Reading a Charged Helical Surface: Swaps in a Small Helical Binder

How does a small protein hold on to a surface where greasy side chains are scattered among many charged ones? The greasy spots reward close, water-excluding contact, but each has acidic or basic neighbours that penalise a poorly chosen charge or an unpaired polar group. That was the problem posed by this site on a DUF465 domain-containing protein from Aeromonadaceae. The structures and binding outcomes described here all came from computer prediction; none was measured in a laboratory.

Target sequence: MTHTLAEEFPEHAEHITALKLNDEEFARLAREYHKVNHEIEGLEACNLPISDAEFESLKLRRLELKEQIYKGWFNGRG

Starting binder, 70 residues: QSLREAFEALFEKYEDLIDDDEEARRRFIEEARRSLTGERGRRIAEIIEKLLNAGMPAEAMKRHLLDAFQ

Predicted complex (target, then binder):
């Protein structure tokens, strides 16, 4: 699998496992991210017949989840 | 013109200013809301604002957005 949270946020990779175990909201968002990412990669690998708009919507949802995770736990403003 | 092309043209205009100039960042966000049209464009412009307001460096923000355009 590519696009793991550790790959997307390498500066925070060492903390992701602890966050998944100890923070319920982070764990919820991380599970949702994994589901969406798995779906995108499955569609890419199988070349399944969905519209370009549907595929783009999944990629946008993946980006939205990254934004929520960054804002909540990886925020650069302190 | 695609959303990706619109974003890249806008980003190039503000690239060197976003991280160091609050006025330039606000103008970039405003222009993104105008330039990125449609429902998908509006959602992307909202994400740009949220990422920059959360302190993501401009180059990292671009990298994450380009992932969504592929």
């Amino acid at each position: 699998m590519t696009h793991t949270l550790a790959e997307e946020f390498p500066e925070h990779a060492e903390h992701i496992t602890a966050l998944k175990l100890n923070d319920e909201e982070f764990a919820r968002l991380a599970r949702e991210y994994h589901k969406v990412n798995h779906e995108i990669e499955g569609l890419e690998a199988c070349n399944l017949p969905i519209s370009d708009a549907e595929f783009e919507s999944l990629k946008l949802r993946r980006l939205e989840l990254k934004e929520q995770i960054y804002k909540g736990w990886f925020n650069g403003r302190g | 013109q695609s959303l990706r092309e619109a974003f890249e043209a806008l980003f190039e205009k503000y690239e060197d200013l976003i991280d160091d100039d609050e006025e330039a960042r606000r103008r970039f966000i405003e222009e993104a809301r105008r330039s990125l049209t449609g429902e998908r464009g509006r959602r992307i412009a909202e994400i740009i604002e949220k990422l920059l307001n959360a302190g993501m460096p401009a180059e990292a923000m671009k990298r994450h957005l380009l992932d969504a355009f592929q």

On the target, the site ran along helices carrying L60, L63 and Y70 among E56, E64, K66, E67 and K71, with H3, F9 and the G76–R77 stretch in loops. The binder faced it mainly with its third and fourth helices. In the starting model, binder I47 lay against target L63, binder R43 formed a salt bridge with target E64, and binder D67 did the same with target R62 and K66. Near the end of helix 3, the binder's own backbone hydrogen-bonded to target Y70, G76 and R77. Each mutant below was compared with the parent, meaning the best design so far.

The first swap was L65V, in helix 4. This mutant was more likely to bind, by the model, and became the parent. L65 had packed against target L63, while the shorter V65 only grazed it. A lighter contact does not explain a gain, so the cause stayed open.

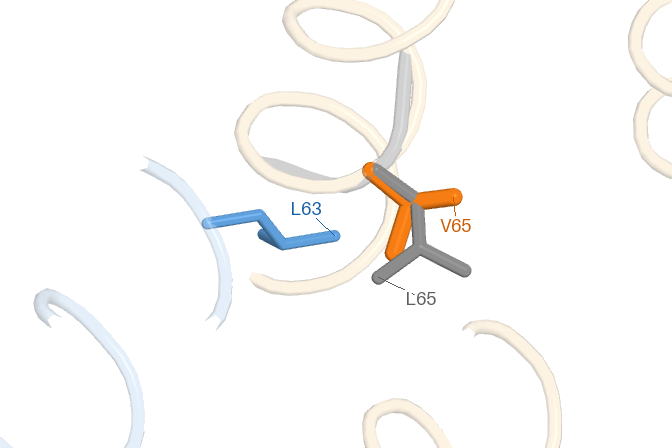
Close-up of L65V, with the old side chain in gray, the new one in orange and target residue L63 in blue. Each close-up shows one of several predicted models, with close polar atoms joined by dashes; the text counts only contacts that most of the models share.

Two swaps came next, L51F in helix 3 and M56K in the loop after it. The mutant ranked far lower, and the parent stayed. L51 had packed on target E67, and M56 had covered Y70 while its backbone hydrogen-bonded to the same residue. The model gave no dependable placement for the mutant, so its new contacts could not be read and the two swaps could not be told apart.

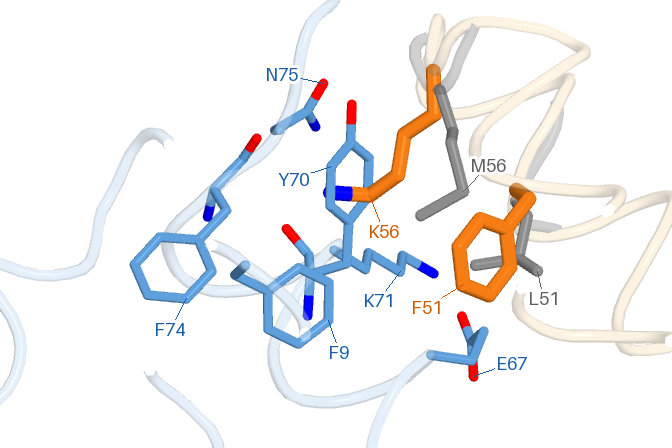
Close-up of L51F and M56K, laid onto the earlier design's pose, with target residues F9, E67, Y70, K71, F74 and N75.

L52I and A54K, both in helix 3, were then tried on the same parent. The result was a large predicted loss. L52 had only brushed target R77, and I52 made no lasting contact. K54 reached Y70, K71 and N75, more than A54 had touched, but the backbone bond to R77 disappeared. A likely problem was charge, since the new lysine sat against the target's own K71.

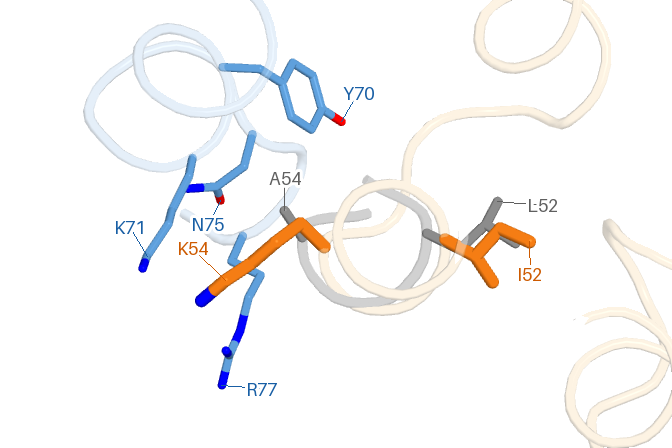
Close-up of L52I and A54K, with target residues Y70, K71, N75 and R77.

The next mutant carried K50E and A54V. It ranked about level with the parent, which was kept. E50 sat near the like-charged target E67 but gained a salt bridge with K71, and these effects may have offset each other. V54 touched Y70, K71 and N75 and kept the backbone bond to G76, though not the one to R77.

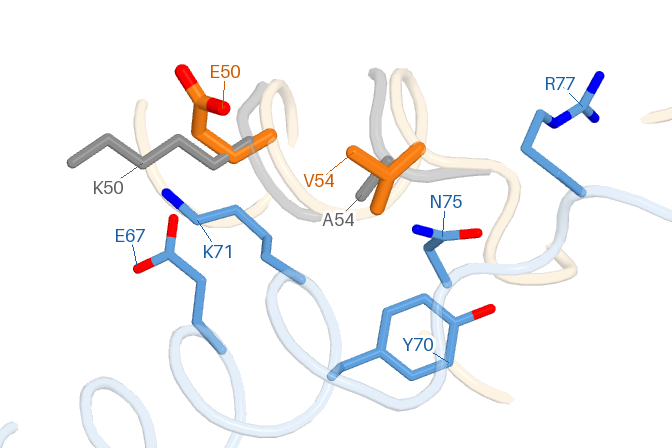
Close-up of K50E and A54V, with target residues E67, Y70, K71, N75 and R77.

R40A and R43K in helix 3 were combined with R63I in helix 4. This mutant was expected to be a weaker binder, and the parent stayed. A40 merely skimmed E56 and L60, where R40 had packed on E56. K43 lost both the L60 contact and the salt bridge with E64, and I63 lost the side-chain hydrogen bond that R63 had made to the backbone of E8. The shared theme was probably lost polar pairing, though no single swap could be blamed.

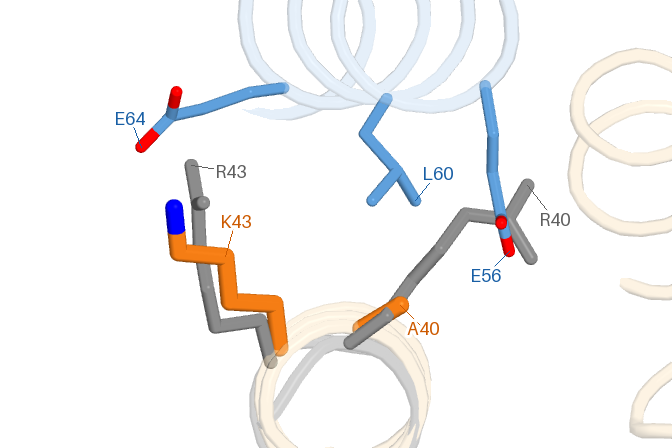
Close-up of R40A and R43K, with target residues E56, L60 and E64.

I44V, I47T and R63N followed, and the model saw no real difference from the parent, which was not replaced. V44 rested more lightly on L60 than I44 had. T47 stayed on L63 and E67 but let go of E64. N63, like I63 before it, made no lasting contact with the target. These were modest reductions in size and greasiness, which may be why the set was tolerated.

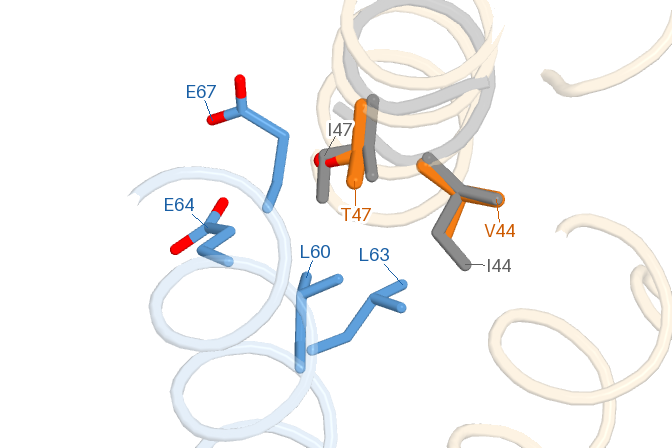
Close-up of I44V and I47T, with target residues L60, L63, E64 and E67.

Another triple mutant joined F11M in helix 1, R40I in helix 3 and A68V in helix 4. It ranked higher and became the parent. Residue 11 touched no target residue before or after. R40 had packed on E56, whereas I40 packed on L60; V68 kept A68's contact with L63 and added K59. Greater greasy contact plausibly helped, but the three swaps were never separated.

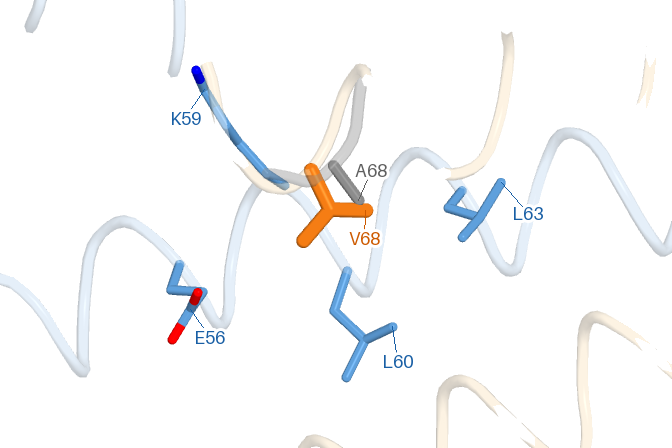
Close-up of A68V, with target residues E56, K59, L60 and L63.

From this new parent, I44L, I47S and V68P were made together. The mutant was far less likely to bind, by the model, and was dropped. L44 grazed L60 and L63. S47 kept L63 and hydrogen-bonded to E67, but no longer packed on L60 or E64. P68 still touched K59, L60 and L63, so lost contact there was not the issue; proline fits poorly within a helix, which may have been.

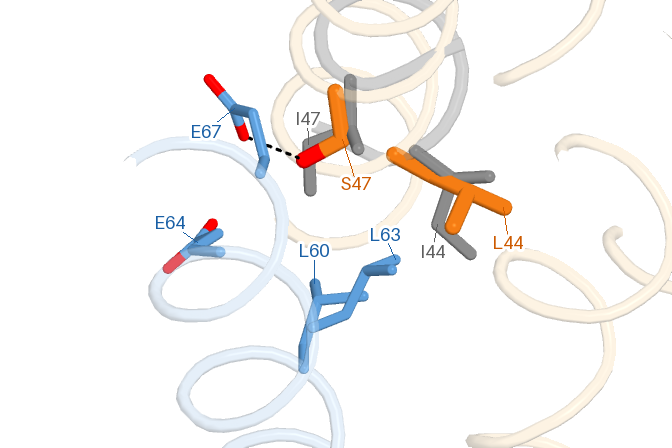
Close-up of I44L and I47S, with target residues L60, L63, E64 and E67.

R43Y was tested alone, and it was expected to hurt binding; the parent stayed. Y43 still packed on L60, but a hydrogen bond to E64 replaced the salt bridge. The simplest inference was that a neutral tyrosine answered the acidic E64 less well than a positive arginine.

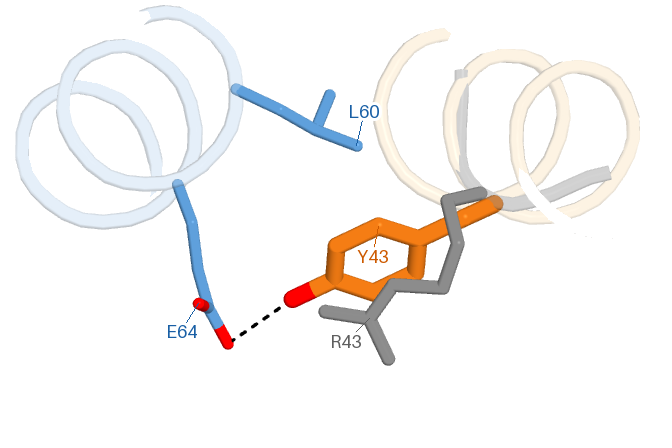
Close-up of R43Y, with target residues L60 and E64.

I44Q was paired with L51F, and the prediction was a steep drop, leaving the parent in place. Q44 packed on L60, and F51 spread over L63, K66, E67 and Y70, where L51 had met only E67. Yet the M56 backbone bond to Y70 was lost. The larger phenylalanine may have crowded this edge, although Q44 could have contributed.

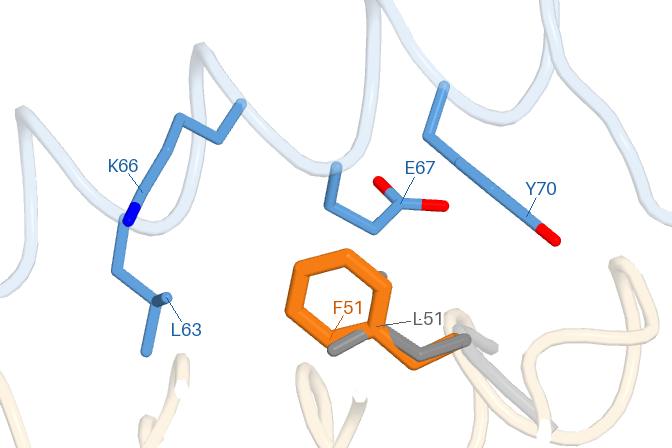
Close-up of L51F, with target residues L63, K66, E67 and Y70.

R43K came with D67Y in helix 4, and this mutant ranked far below the parent, which was retained. K43 kept L60 but not the salt bridge with E64. D67 had hydrogen-bonded to H3 and formed salt bridges with R62 and K66, at the price of sitting near the like-charged E8. Y67 merely packed on H3 and E8. Losing the negative charge opposite two basic residues probably mattered.

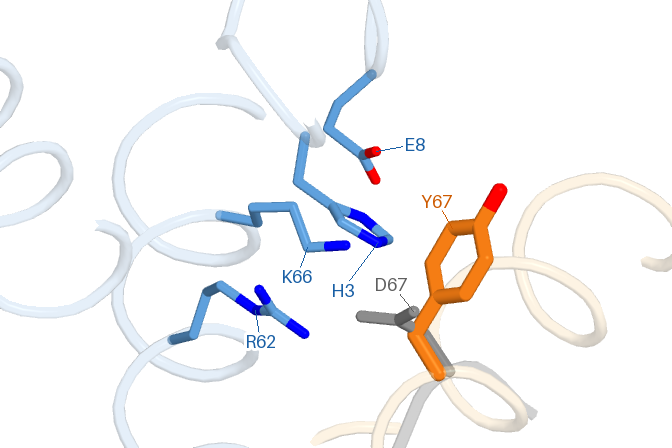
Close-up of D67Y, with target residues H3, E8, R62 and K66.

A54Q, G55E and M56I changed three neighbours at once. The mutant was expected to be a much weaker binder, and the parent stood. Q54 hydrogen-bonded to N75 but gave up Y70 and the backbone bond to G76. Residues 55 and 56 both lost their backbone bonds to Y70, though I56 still packed on it, and N53 lost its own to R77. Bulkier side chains at 54 and 55 may have disturbed this stretch.

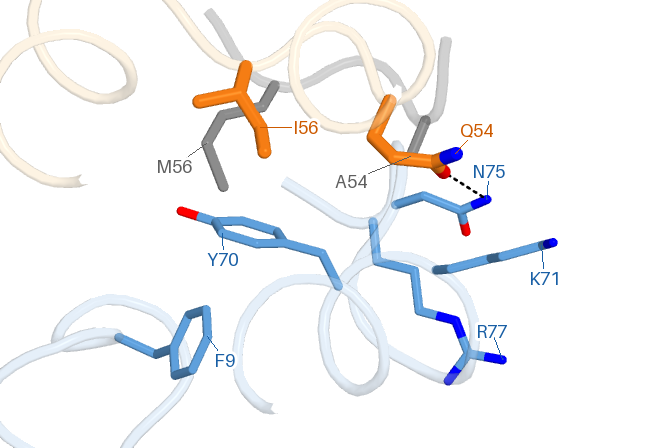
Close-up of A54Q and M56I, with target residues F9, Y70, K71, N75 and R77.

R43K returned, now with V68L. The pair brought a predicted loss, and the parent was kept. K43 again packed on L60 without the salt bridge to E64. L68 packed on K59 and L60 but left L63, while I40 lost its hold on L60. The extra size of leucine may have shifted the neighbours, but the two swaps remained entangled.

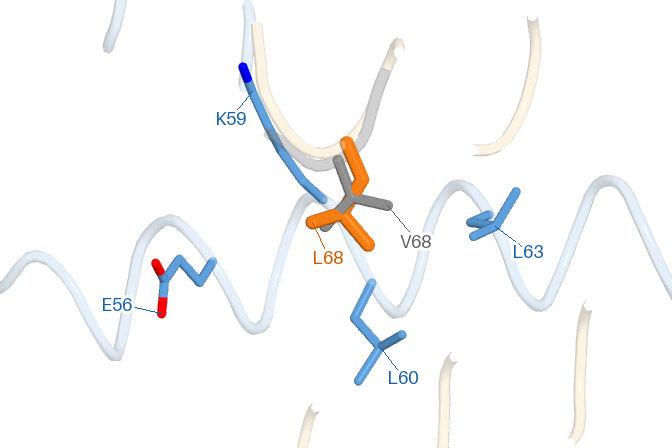
Close-up of V68L, with target residues E56, K59, L60 and L63.

R43E, I44V and L51F were combined, and the model placed the mutant far below the parent, which did not change. E43 still packed on L60, but its negative charge now faced E64, the likeliest source of trouble. V44 only skimmed L60, as I44 had. F51 covered L63, K66 and E67, while I40 lost L60 and N53 lost its backbone bond to R77.

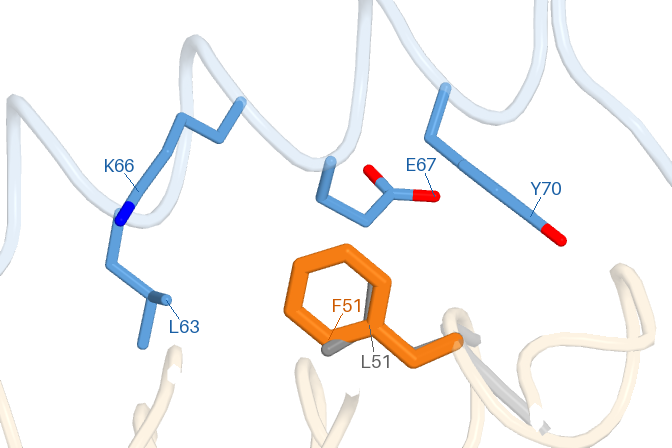
Close-up of L51F, with target residues L63, K66, E67 and Y70.

A54L was tested by itself, and it ranked lower than the parent, which stayed. L54 packed on Y70, K71 and N75, one residue more than A54, but the backbone bond with G76 was gone. Leucine was probably too large to allow the same close approach.

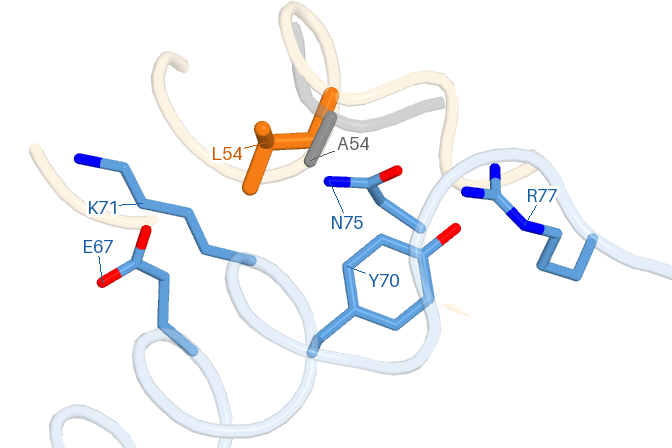
Close-up of A54L, with target residues E67, Y70, K71, N75 and R77.

The same A54L was then joined by L51Y. Together they made binding far less likely, by the model, and the parent was kept. Y51 packed on L63, E67 and Y70, and its side chain hydrogen-bonded to the backbone of E67. Even so, N53 and M56 lost their backbone bonds to R77 and Y70. Since A54L alone had cost less, the bulky tyrosine seemed to add to the damage.

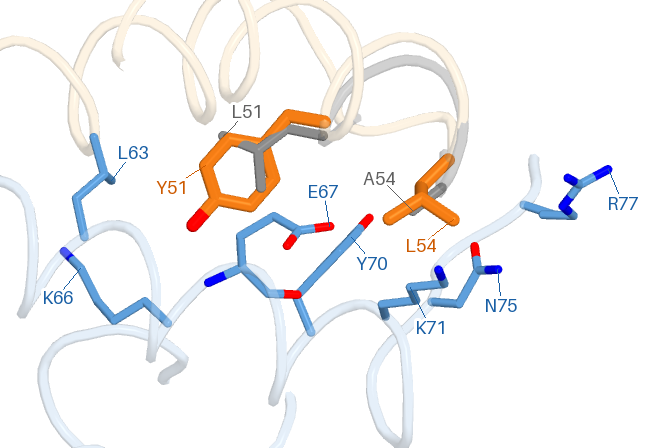
Close-up of L51Y and A54L, with target residues L63, K66, E67, Y70, K71, N75 and R77.

I44L and I47V were swapped together in helix 3. This mutant was expected to be a stronger binder and became the parent. L44 packed on L60, which I44 had only grazed, and V47 kept L63, E64 and E67 while leaving L60. Nearby, I40 moved from L60 to A53, R43 gained a hydrogen bond to S57, and F69 packed on E56; D67 lost its salt bridge with K66. A better sharing of the greasy surface may explain the gain.

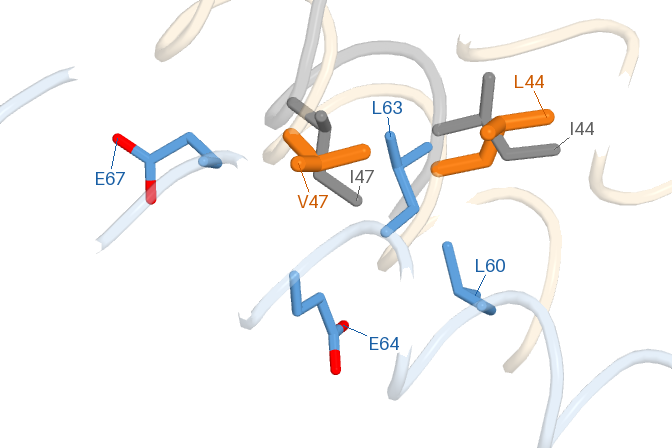
Close-up of I44L and I47V, with target residues L60, L63, E64 and E67.

That mutant was the best design overall, ranked far above the start by the model. It carried F11M, R40I, I44L, I47V, L65V and A68V.

Final binder: QSLREAFEALMEKYEDLIDDDEEARRRFIEEARRSLTGEIGRRLAEVIEKLLNAGMPAEAMKRHVLDVFQ

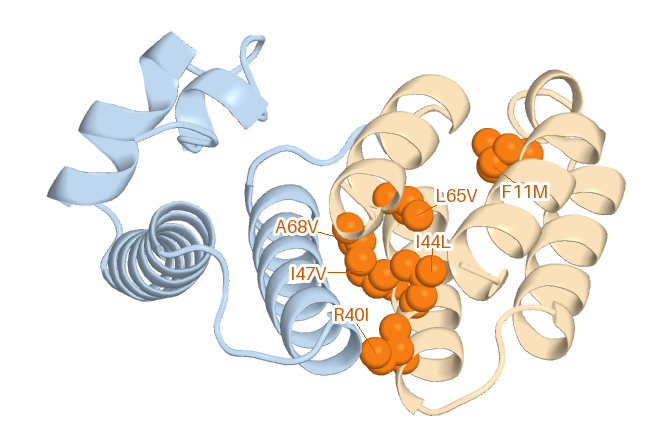
The whole final complex, with the target in pale blue, the binder in pale orange and the side chains that differ from the start shown as orange spheres.

What, then, did the predictions favor against this target? Along the middle of binder helix 3, they favored aliphatic side chains at 44 and 47 to cover target L60 and L63, with L44 and V47 the best pair seen. V68 served the same patch from helix 4, while leucine and proline there appeared only in mutants that ranked lower. V65 helped on its own, for reasons the contacts did not show. I40 arrived in a winning group, so its own share is unknown.

Charge had to match. R43 suited target E64: tyrosine alone ranked lower, and lysine and glutamate appeared only in losing combinations. D67 was best left acidic opposite R62, though its one replacement was tested alongside another swap.

The end of helix 3 needed slim side chains, so that the backbone could reach Y70, G76 and R77. Alanine at 54 was the safe choice: valine was tolerated in a pair, leucine alone hurt, and lysine and glutamine sat in mutants that fell far. G55 and M56 are worth leaving alone for the same reason, if with less certainty. At 51, leucine is favored over phenylalanine or tyrosine, which touched more of the target whenever a pose could be read, yet always came with a large predicted loss. More contact was not, by itself, a better interface.